Variants of a nanobody designed against Thermomicrobium roseum formamidopyrimidine-DNA glycosylase

Target, formamidopyrimidine-DNA glycosylase (MutM): PELPEVETIRRTLAPVLIGALVIGALRGEHPEDILLDPWPVFARRVRRHRIVALERRGKYLAARFEDGDRLVIHLGMTGELRLSHPATAPGKHCHLALVLRSLRPLPPSLVDQRQRFLLRYLDIRRFGRIALLDQAGWETFTARLGPEPLDPTLDPRALWSRLRERRTAIKAALLDQALLAGIGNIYADEALFQARLHPARRCQTLSLDEVERLLVALRTVLSAAIENAGTTIRDYRDGQGRAGSFQSRLQVYGKPAGTPCPRCGTGLARIRIAGRSSVFCPRCQPLH

Starting binder, a 121-residue nanobody (VHH): EVQLVESGGGLVQPGGSLRLSCAASGFTFSDYTMGWFRQAPGQEREFVAAITRYGDSNDYSDSAEGRFTISRDNAKNTVYLQMNSLKPEDTGVYFCARGEWESYEMGMDVWGQGTQVTVSS

Predicted structure:
Amino acid sequence: PELPEVETIRRTLAPVLIGALVIGALRGEHPEDILLDPWPVFARRVRRHRIVALERRGKYLAARFEDGDRLVIHLGMTGELRLSHPATAPGKHCHLALVLRSLRPLPPSLVDQRQRFLLRYLDIRRFGRIALLDQAGWETFTARLGPEPLDPTLDPRALWSRLRERRTAIKAALLDQALLAGIGNIYADEALFQARLHPARRCQTLSLDEVERLLVALRTVLSAAIENAGTTIRDYRDGQGRAGSFQSRLQVYGKPAGTPCPRCGTGLARIRIAGRSSVFCPRCQPLH
Amino acid sequence: EVQLVESGGGLVQPGGSLRLSCAASGFTFSDYTMGWFRQAPGQEREFVAAITRYGDSNDYSDSAEGRFTISRDNAKNTVYLQMNSLKPEDTGVYFCARGEWESYEMGMDVWGQGTQVTVSS
């Protein structure tokens, strides 16, 4: 999950989670692989806390409690947050669950007679992580992250100035969460295609005009992905268990080399940048 | 002091195999995701493989998938990279790395000095 998938999860979970009281936690298969905190500490600290906000920073989801503590979640590659009725079996790869009580009516398919429901964390590959952070810990952690690409106050000149200090390929820089928070492989490739920039372009060679085009392309692609509930290749699901639909709108990501460019018909090319496959159109995205 | 020390590099012919090792010290090894990265001359450092804290899940770059196997032994504080069917484009310095908030996209916070792998006939 990248920014659009995490934002979609935030939006689809928020109506159910905000206002709910955490009344306990349940162990699953491998909670120690996911939690930064020991289980007894985690289970004690989440109990009797009301969720007052559901926030996102880059690829990180944060449930903020009334006392300012946050449950911070990174989904890794295959993490899923799933709402379920307490009687529903957890399924494979469920590592933990929160037991929550809603103060609002929810459908009988989701809650029992005491208004209890579960928020389960599932993760096939277990690269996700979950931590409890107080306000100071949250501030220290988020200080490492770059600005949000969808923040309308992000100044293209400031981004351009930071890029001029770098010798790396622009795609590698886009994957750096300290530069811009929330961009990964899918949306880097899609945005570079839309901006007509070769993924191997060296950051210091970009003009201000090119950086402005790139930021517009990023915002367009990320917003469209959110409007289409994100991209599901294999595993991503929203807070209601539904697949995203943006995968049908992908222009270059994941396409085999030789696939006709959707803009000009030239065969798409594939190269590797920072160990990741990058798909681009060599005619639309010239290196120089 | 936190340290990662790679070994096992060398010269090998195309189609050959090598096994890299990375010895870790100065931290609780089982708390961290581990990764292998490589850097060819004149190229950026690139992702090769990553493995979860207890070794039951892993990820690979496109070029490594199907040829390389990452593993770890938490009792020995060591992560390994078994490299089979080596190609000249696999030539480079291989680095072991440690990550706390797992996504190798966030970068790794501690790096080894690297071990040279050369694949040539």

The site on the target combined hydrophobic residues, including L36, M77, F127 and F141, with charged ones, including D33, R125, R129 and R276. The starting binder could not be placed on the target with confidence. All structures and outcomes below are predictions from a structural model and were not measured. Residues are numbered sequentially along each chain, not by an antibody scheme. Each round edited the running best, which at first was the starting binder.

Round 1 tested T33F/T52Q, in CDR1 and CDR2, and the predicted effect on affinity was detrimental. Both edits replaced a small threonine with a larger side chain. Neither the variant nor its parent had a reliable pose, so contacts could not explain the decline. The starting binder was kept.

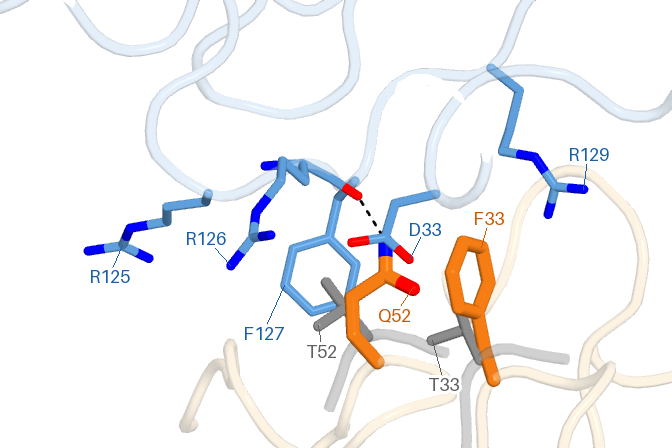
T33F/T52Q is shown with the old side chains in gray, the new ones in orange, and target D33, R125, R126, F127 and R129 in blue. Only one of the repeated predictions is pictured each time, with dashes for its possible hydrogen bonds; the discussion ignores those that don't recur across predictions.

Round 2 introduced Y104R in CDR3, and the model suggested that it hindered recognition of the target. Exchanging the aromatic ring for a long, positive side chain left the binding mode unresolved. Added positive charge may suit this arginine-rich surface poorly, but no dependable contacts were available to support that inference. The edit was dropped.

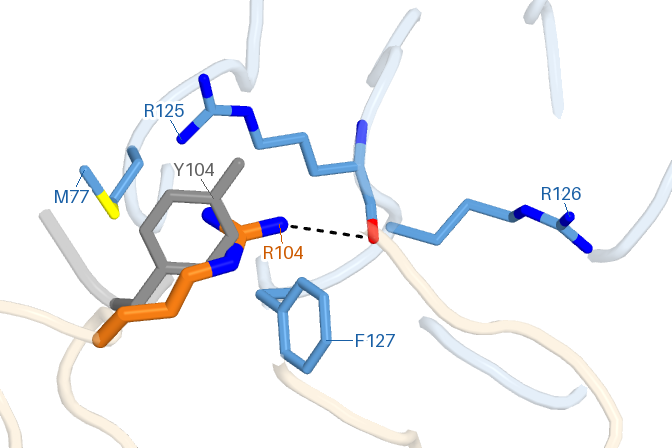
Y104R is shown near target M77, R125, R126 and F127, with the old binder laid onto the new pose.

Round 3 combined N58T/Y104Q, in CDR2 and CDR3. With this pair adopted, the target was predicted to be held more tightly. A defined pose emerged, in which binder T58 hydrogen-bonded through its backbone to target R125, and binder Q104 hydrogen-bonded to target R276. A neutral amide can accept a hydrogen bond from arginine, while threonine may have favored a suitable backbone conformation. Neither edit was isolated, and both entered the running best.

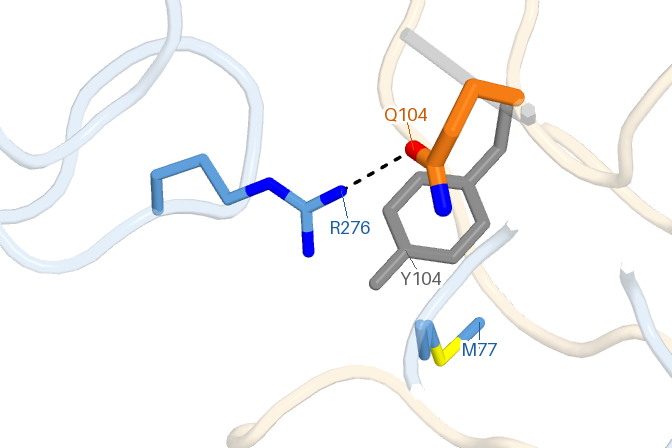
Y104Q is shown with target M77 and R276.

In round 4, E100D/Q104Y was engineered into CDR3 of the running best and was predicted to loosen binding greatly. Binder E100 had rested against target L36 and made a backbone hydrogen bond to target R129, while binder Q104 had bonded to target R276. With a shorter acid at 100 and tyrosine restored at 104, the complex was no longer well defined. Either edit could have been responsible, and neither was retained.

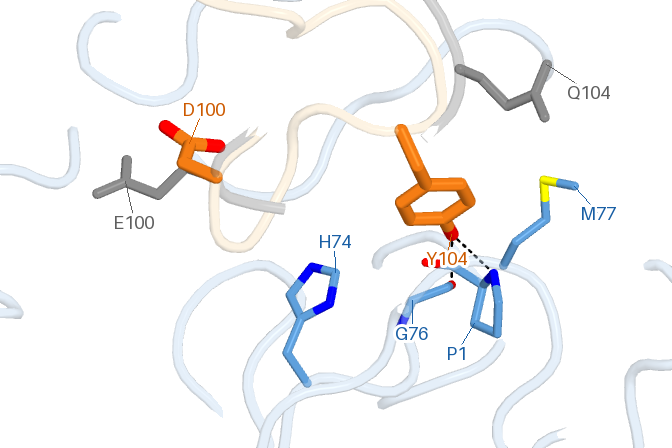
E100D/Q104Y is shown near target P1, H74, G76 and M77, with the old binder superimposed on the new pose.

Once S57T in CDR2 was considered in round 5, binding was expected to fall far below that of the running best. Binder S57 had lain against target R125 and hydrogen-bonded to its backbone. Threonine preserved the hydroxyl, yet the variant had no reliable placement. Its extra methyl group may have crowded this close approach or turned the hydroxyl away. Serine was kept.

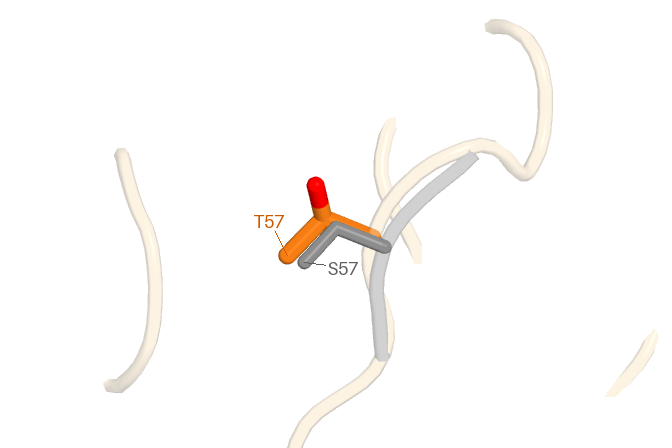
S57T is shown with the old binder laid onto the new pose and no target residue near enough to draw.

Round 6 tested Q104W, and the predicted effect on affinity was strongly detrimental. Where glutamine had hydrogen-bonded to target R276, tryptophan left the whole pose uncertain. The indole is bulky and lacks the amide oxygen that can accept a bond from arginine, either of which might account for the loss. The edit was discarded.

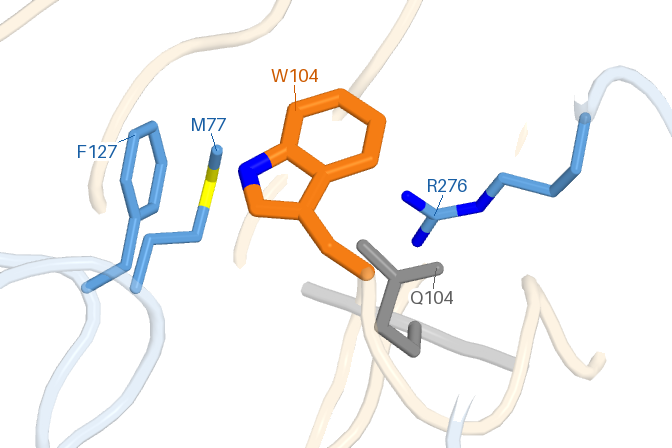
Q104W is shown with target M77, F127 and R276.

Round 7 tested Q104L, which the model suggested would severely hinder recognition of the target. Again no trustworthy pose remained. Leucine is close to glutamine in size, but its side chain cannot hydrogen-bond to target R276. This suggested that polarity mattered at binder position 104 and that bulk alone was an incomplete explanation. Glutamine stayed.

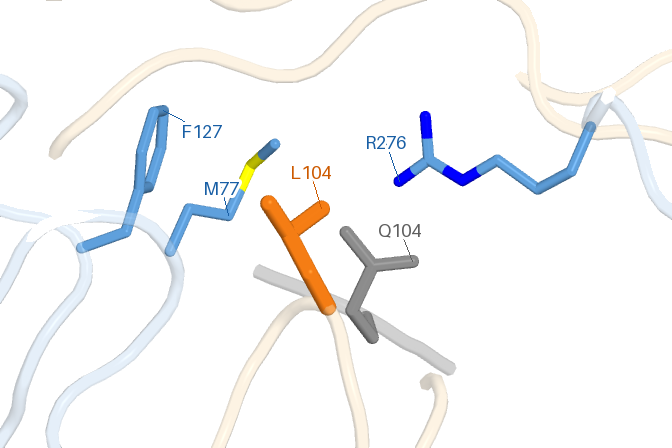
Q104L is shown with target M77, F127 and R276.

Round 8 combined Y54S/S103W, in CDR2 and CDR3. With these edits adopted, the target was expected to be held more tightly. Binder Y54 had only grazed target D33, whereas S54 hydrogen-bonded to it through both side chain and backbone. Binder S103 had touched target F127, and W103 extended that packing to target M77. Elsewhere, binder F47 met target R276 and binder R53 gained a backbone hydrogen bond to target D33, although binder M106 lost contact with target Q177. The small serine plausibly let CDR2 approach the acid while the indole covered more hydrophobic surface. Both edits were carried forward, their separate contributions unknown.

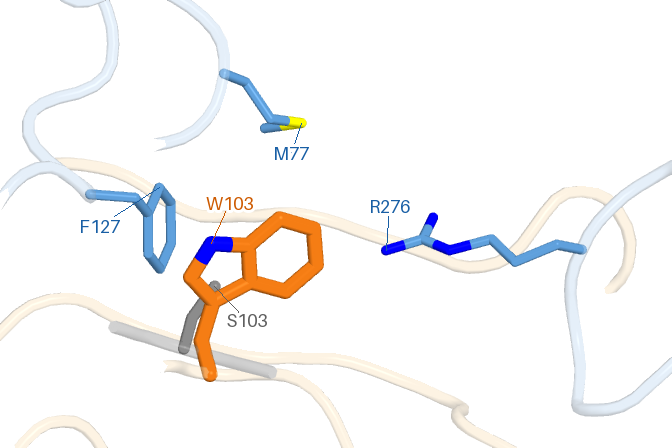
S103W is shown with target M77, F127 and R276.

In round 9, T58A/W101Y was engineered into the running best and was predicted to loosen binding. In CDR3, binder W101 had nestled among target L36, Y60, V72, H74, R129, A131 and F141. Tyrosine kept only the packing against L36, along with a backbone hydrogen bond to R129. Binder A58 lacked the backbone bond that T58 had made to target R125 and merely brushed target F127.

The pose also shifted, separating binder T33 from target F127 and binder E44 from target T168 and A169. New polar contacts linked binder D56, S63 and E100 to target R126, R272 and R144, respectively, but apparently did not compensate. Poorer filling of the largely hydrophobic pocket was a likely cause, although T58A may have contributed. Neither edit was kept.

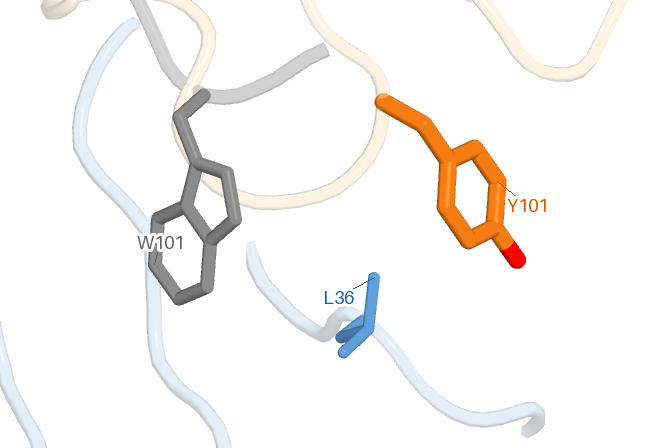
W101Y is shown near target L36, with the old binder superimposed on the new pose.

Once R53H/M106Y, in CDR2 and CDR3, was considered in round 10, binding was expected to stay about level with the running best. Binder R53 had hydrogen-bonded to the backbone of target E32 and L35 and contacted target D33; histidine instead lay against target R129 and hydrogen-bonded to it. Binder M106 had touched target D176, whereas tyrosine met target Q177 and hydrogen-bonded to target K59. Binder D62 gained a hydrogen bond to target S277, and binder W101 and W103 reached target I130 and G76, respectively. Gains and losses seemed to balance, and the running best was unchanged.

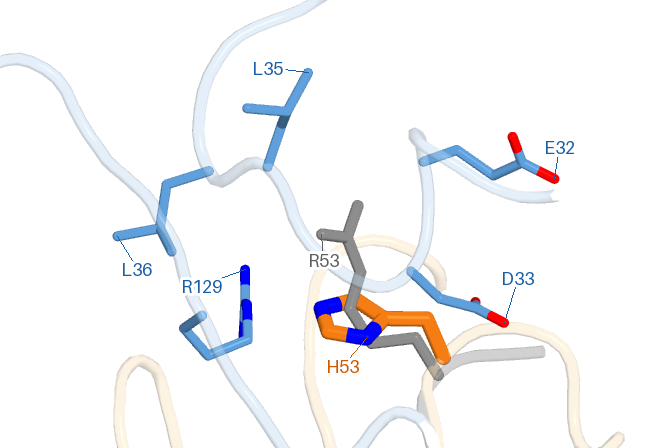
R53H is shown with target E32, D33, L35, L36 and R129.

Round 11 tested R53N/M106F at the same positions, and the predicted effect on affinity was beneficial. Binder N53 exchanged the arginine's contacts for a hydrogen bond to target R129. Binder F106, in place of the methionine beside target D176, settled against target R144, L145, Q177 and A178, with a backbone hydrogen bond to R144. Binder W101 and W103 again reached target I130 and G76, while binder E100 lost its backbone bond to target R129. Lacking a hydroxyl, phenylalanine may have fitted the patch around target L145 better than tyrosine, but the differing residue at binder position 53 prevented a clean comparison. The pair joined the running best.

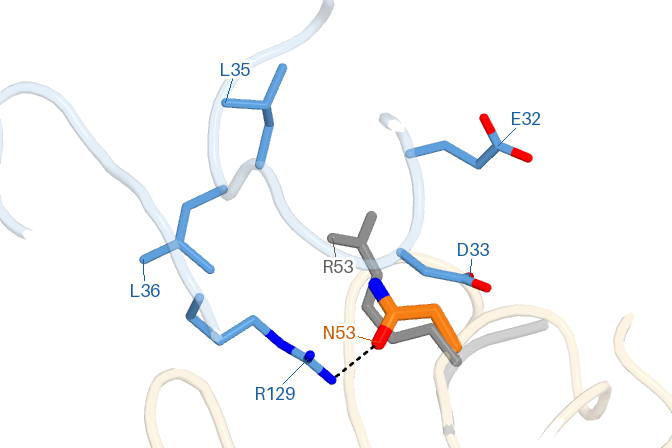
R53N is shown with target E32, D33, L35, L36 and R129.

Round 12 introduced N53Y/E100M, and the model suggested that it greatly hindered recognition of the target. Locally, little seemed lost. Binder Y53 still hydrogen-bonded to target R129 and also lay against it and target D33, while binder M100 kept the contact with target L36 and made a backbone bond to R129. Binder D31 and E44 gained contacts with target R129 and A172, respectively. However, hydrogen bonds from binder T33 to target R129 and from the binder S54 backbone to target D33 disappeared, as did packing of binder A50 against target F127. The larger ring may have displaced its neighbors, or the lost negative charge may have mattered; the contacts did not fully explain so large a decline. Both edits were dropped.

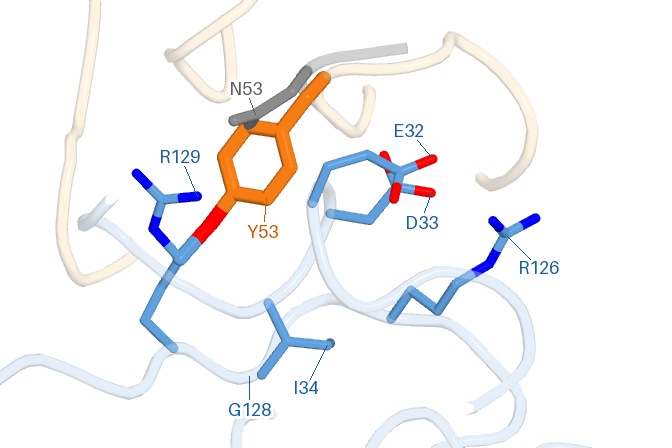
N53Y is shown with target E32, D33, I34, R126, G128 and R129.

Round 13 combined T52D/N53Q in CDR2. Were this pair adopted, the model predicted, the target would be held far more weakly. Binder T52 had packed against target R126 and F127, and binder N53 had bonded to target R129, but the variant could not be reliably positioned. A carboxylate may have been unfavorable beside the phenyl ring, or glutamine too long to preserve the hydrogen bond. The pair was not retained.

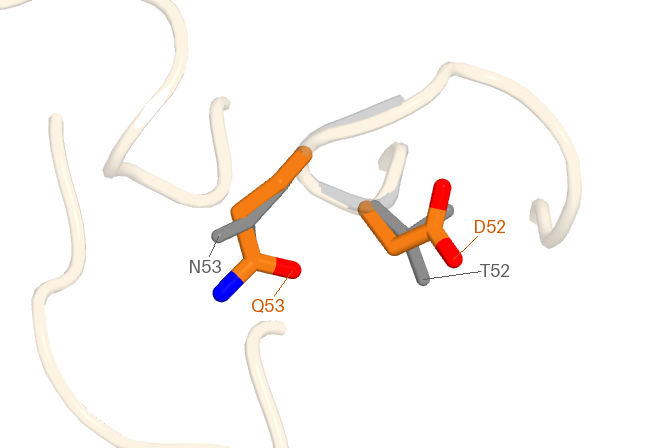
T52D/N53Q is shown with the old binder laid onto the new pose and no target residue within drawing range.

In round 14, Q104D was engineered into the running best and was predicted to roughly preserve binding. By then binder Q104 only skimmed target R276, and aspartate made similarly slight contact with target L175. Binder E44 gained packing against target A169, and binder F47 and N53 gained backbone hydrogen bonds to target A274 and D33, respectively. In exchange, binder W101 lost target I130 and binder F106 lost target R144. A short acid thus appeared tolerable in this background, but glutamine was kept.

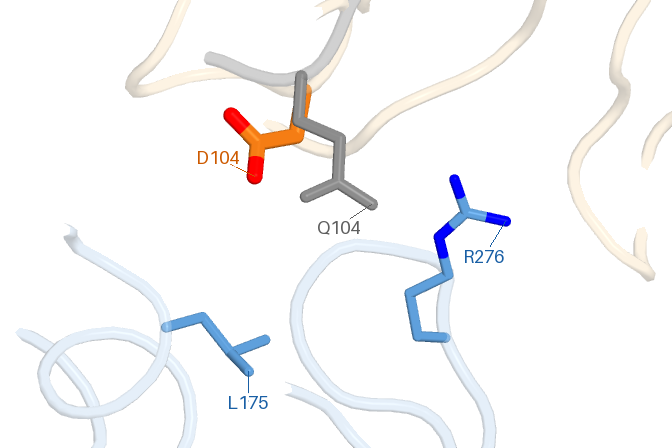
Q104D is shown with target L175 and R276.

The best design overall came from round 11 and carried R53N/Y54S/N58T/S103W/Y104Q/M106F. It was predicted to bind far better than the starting binder, with a confidently modelled interface.

Its sequence was: EVQLVESGGGLVQPGGSLRLSCAASGFTFSDYTMGWFRQAPGQEREFVAAITNSGDSTDYSDSAEGRFTISRDNAKNTVYLQMNSLKPEDTGVYFCARGEWEWQEFGMDVWGQGTQVTVSS

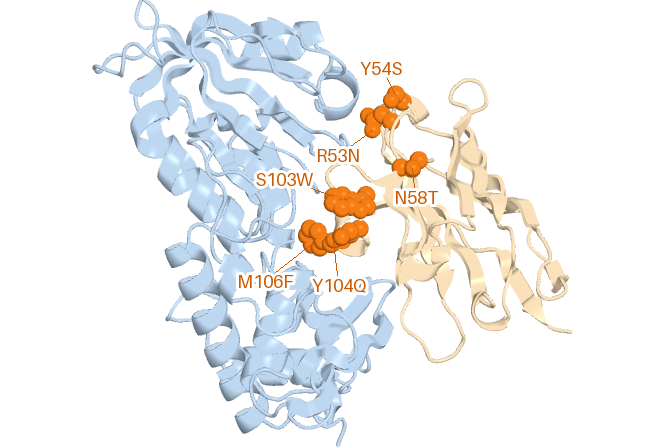
The whole final complex is shown with the target in pale blue, the binder in pale orange, and side chains that differ from the start as orange spheres.

Overall, the predictions favored large aromatic side chains at three CDR3 positions: binder W101 in the pocket lined by target L36, Y60 and F141, binder W103 over target M77 and F127, and binder F106 against target R144, L145, Q177 and A178. In CDR2 they favored compact polar residues, with binder T52 against target R126 and F127, binder N53 and S54 bonding to target R129 and D33, and binder S57 and T58 bonding to target R125. The unedited binder acids E44, E46, D56 and D59 formed salt bridges with target arginines. Most of these preferences rested on paired edits and therefore remained inferences.

Single edits argued against threonine at binder position 57 and against arginine, tryptophan or leucine at 104, where glutamine or aspartate fared better. Less directly, the predictions disfavored shrinking binder W101, replacing binder T52 or E100, and substituting tyrosine or glutamine for binder N53.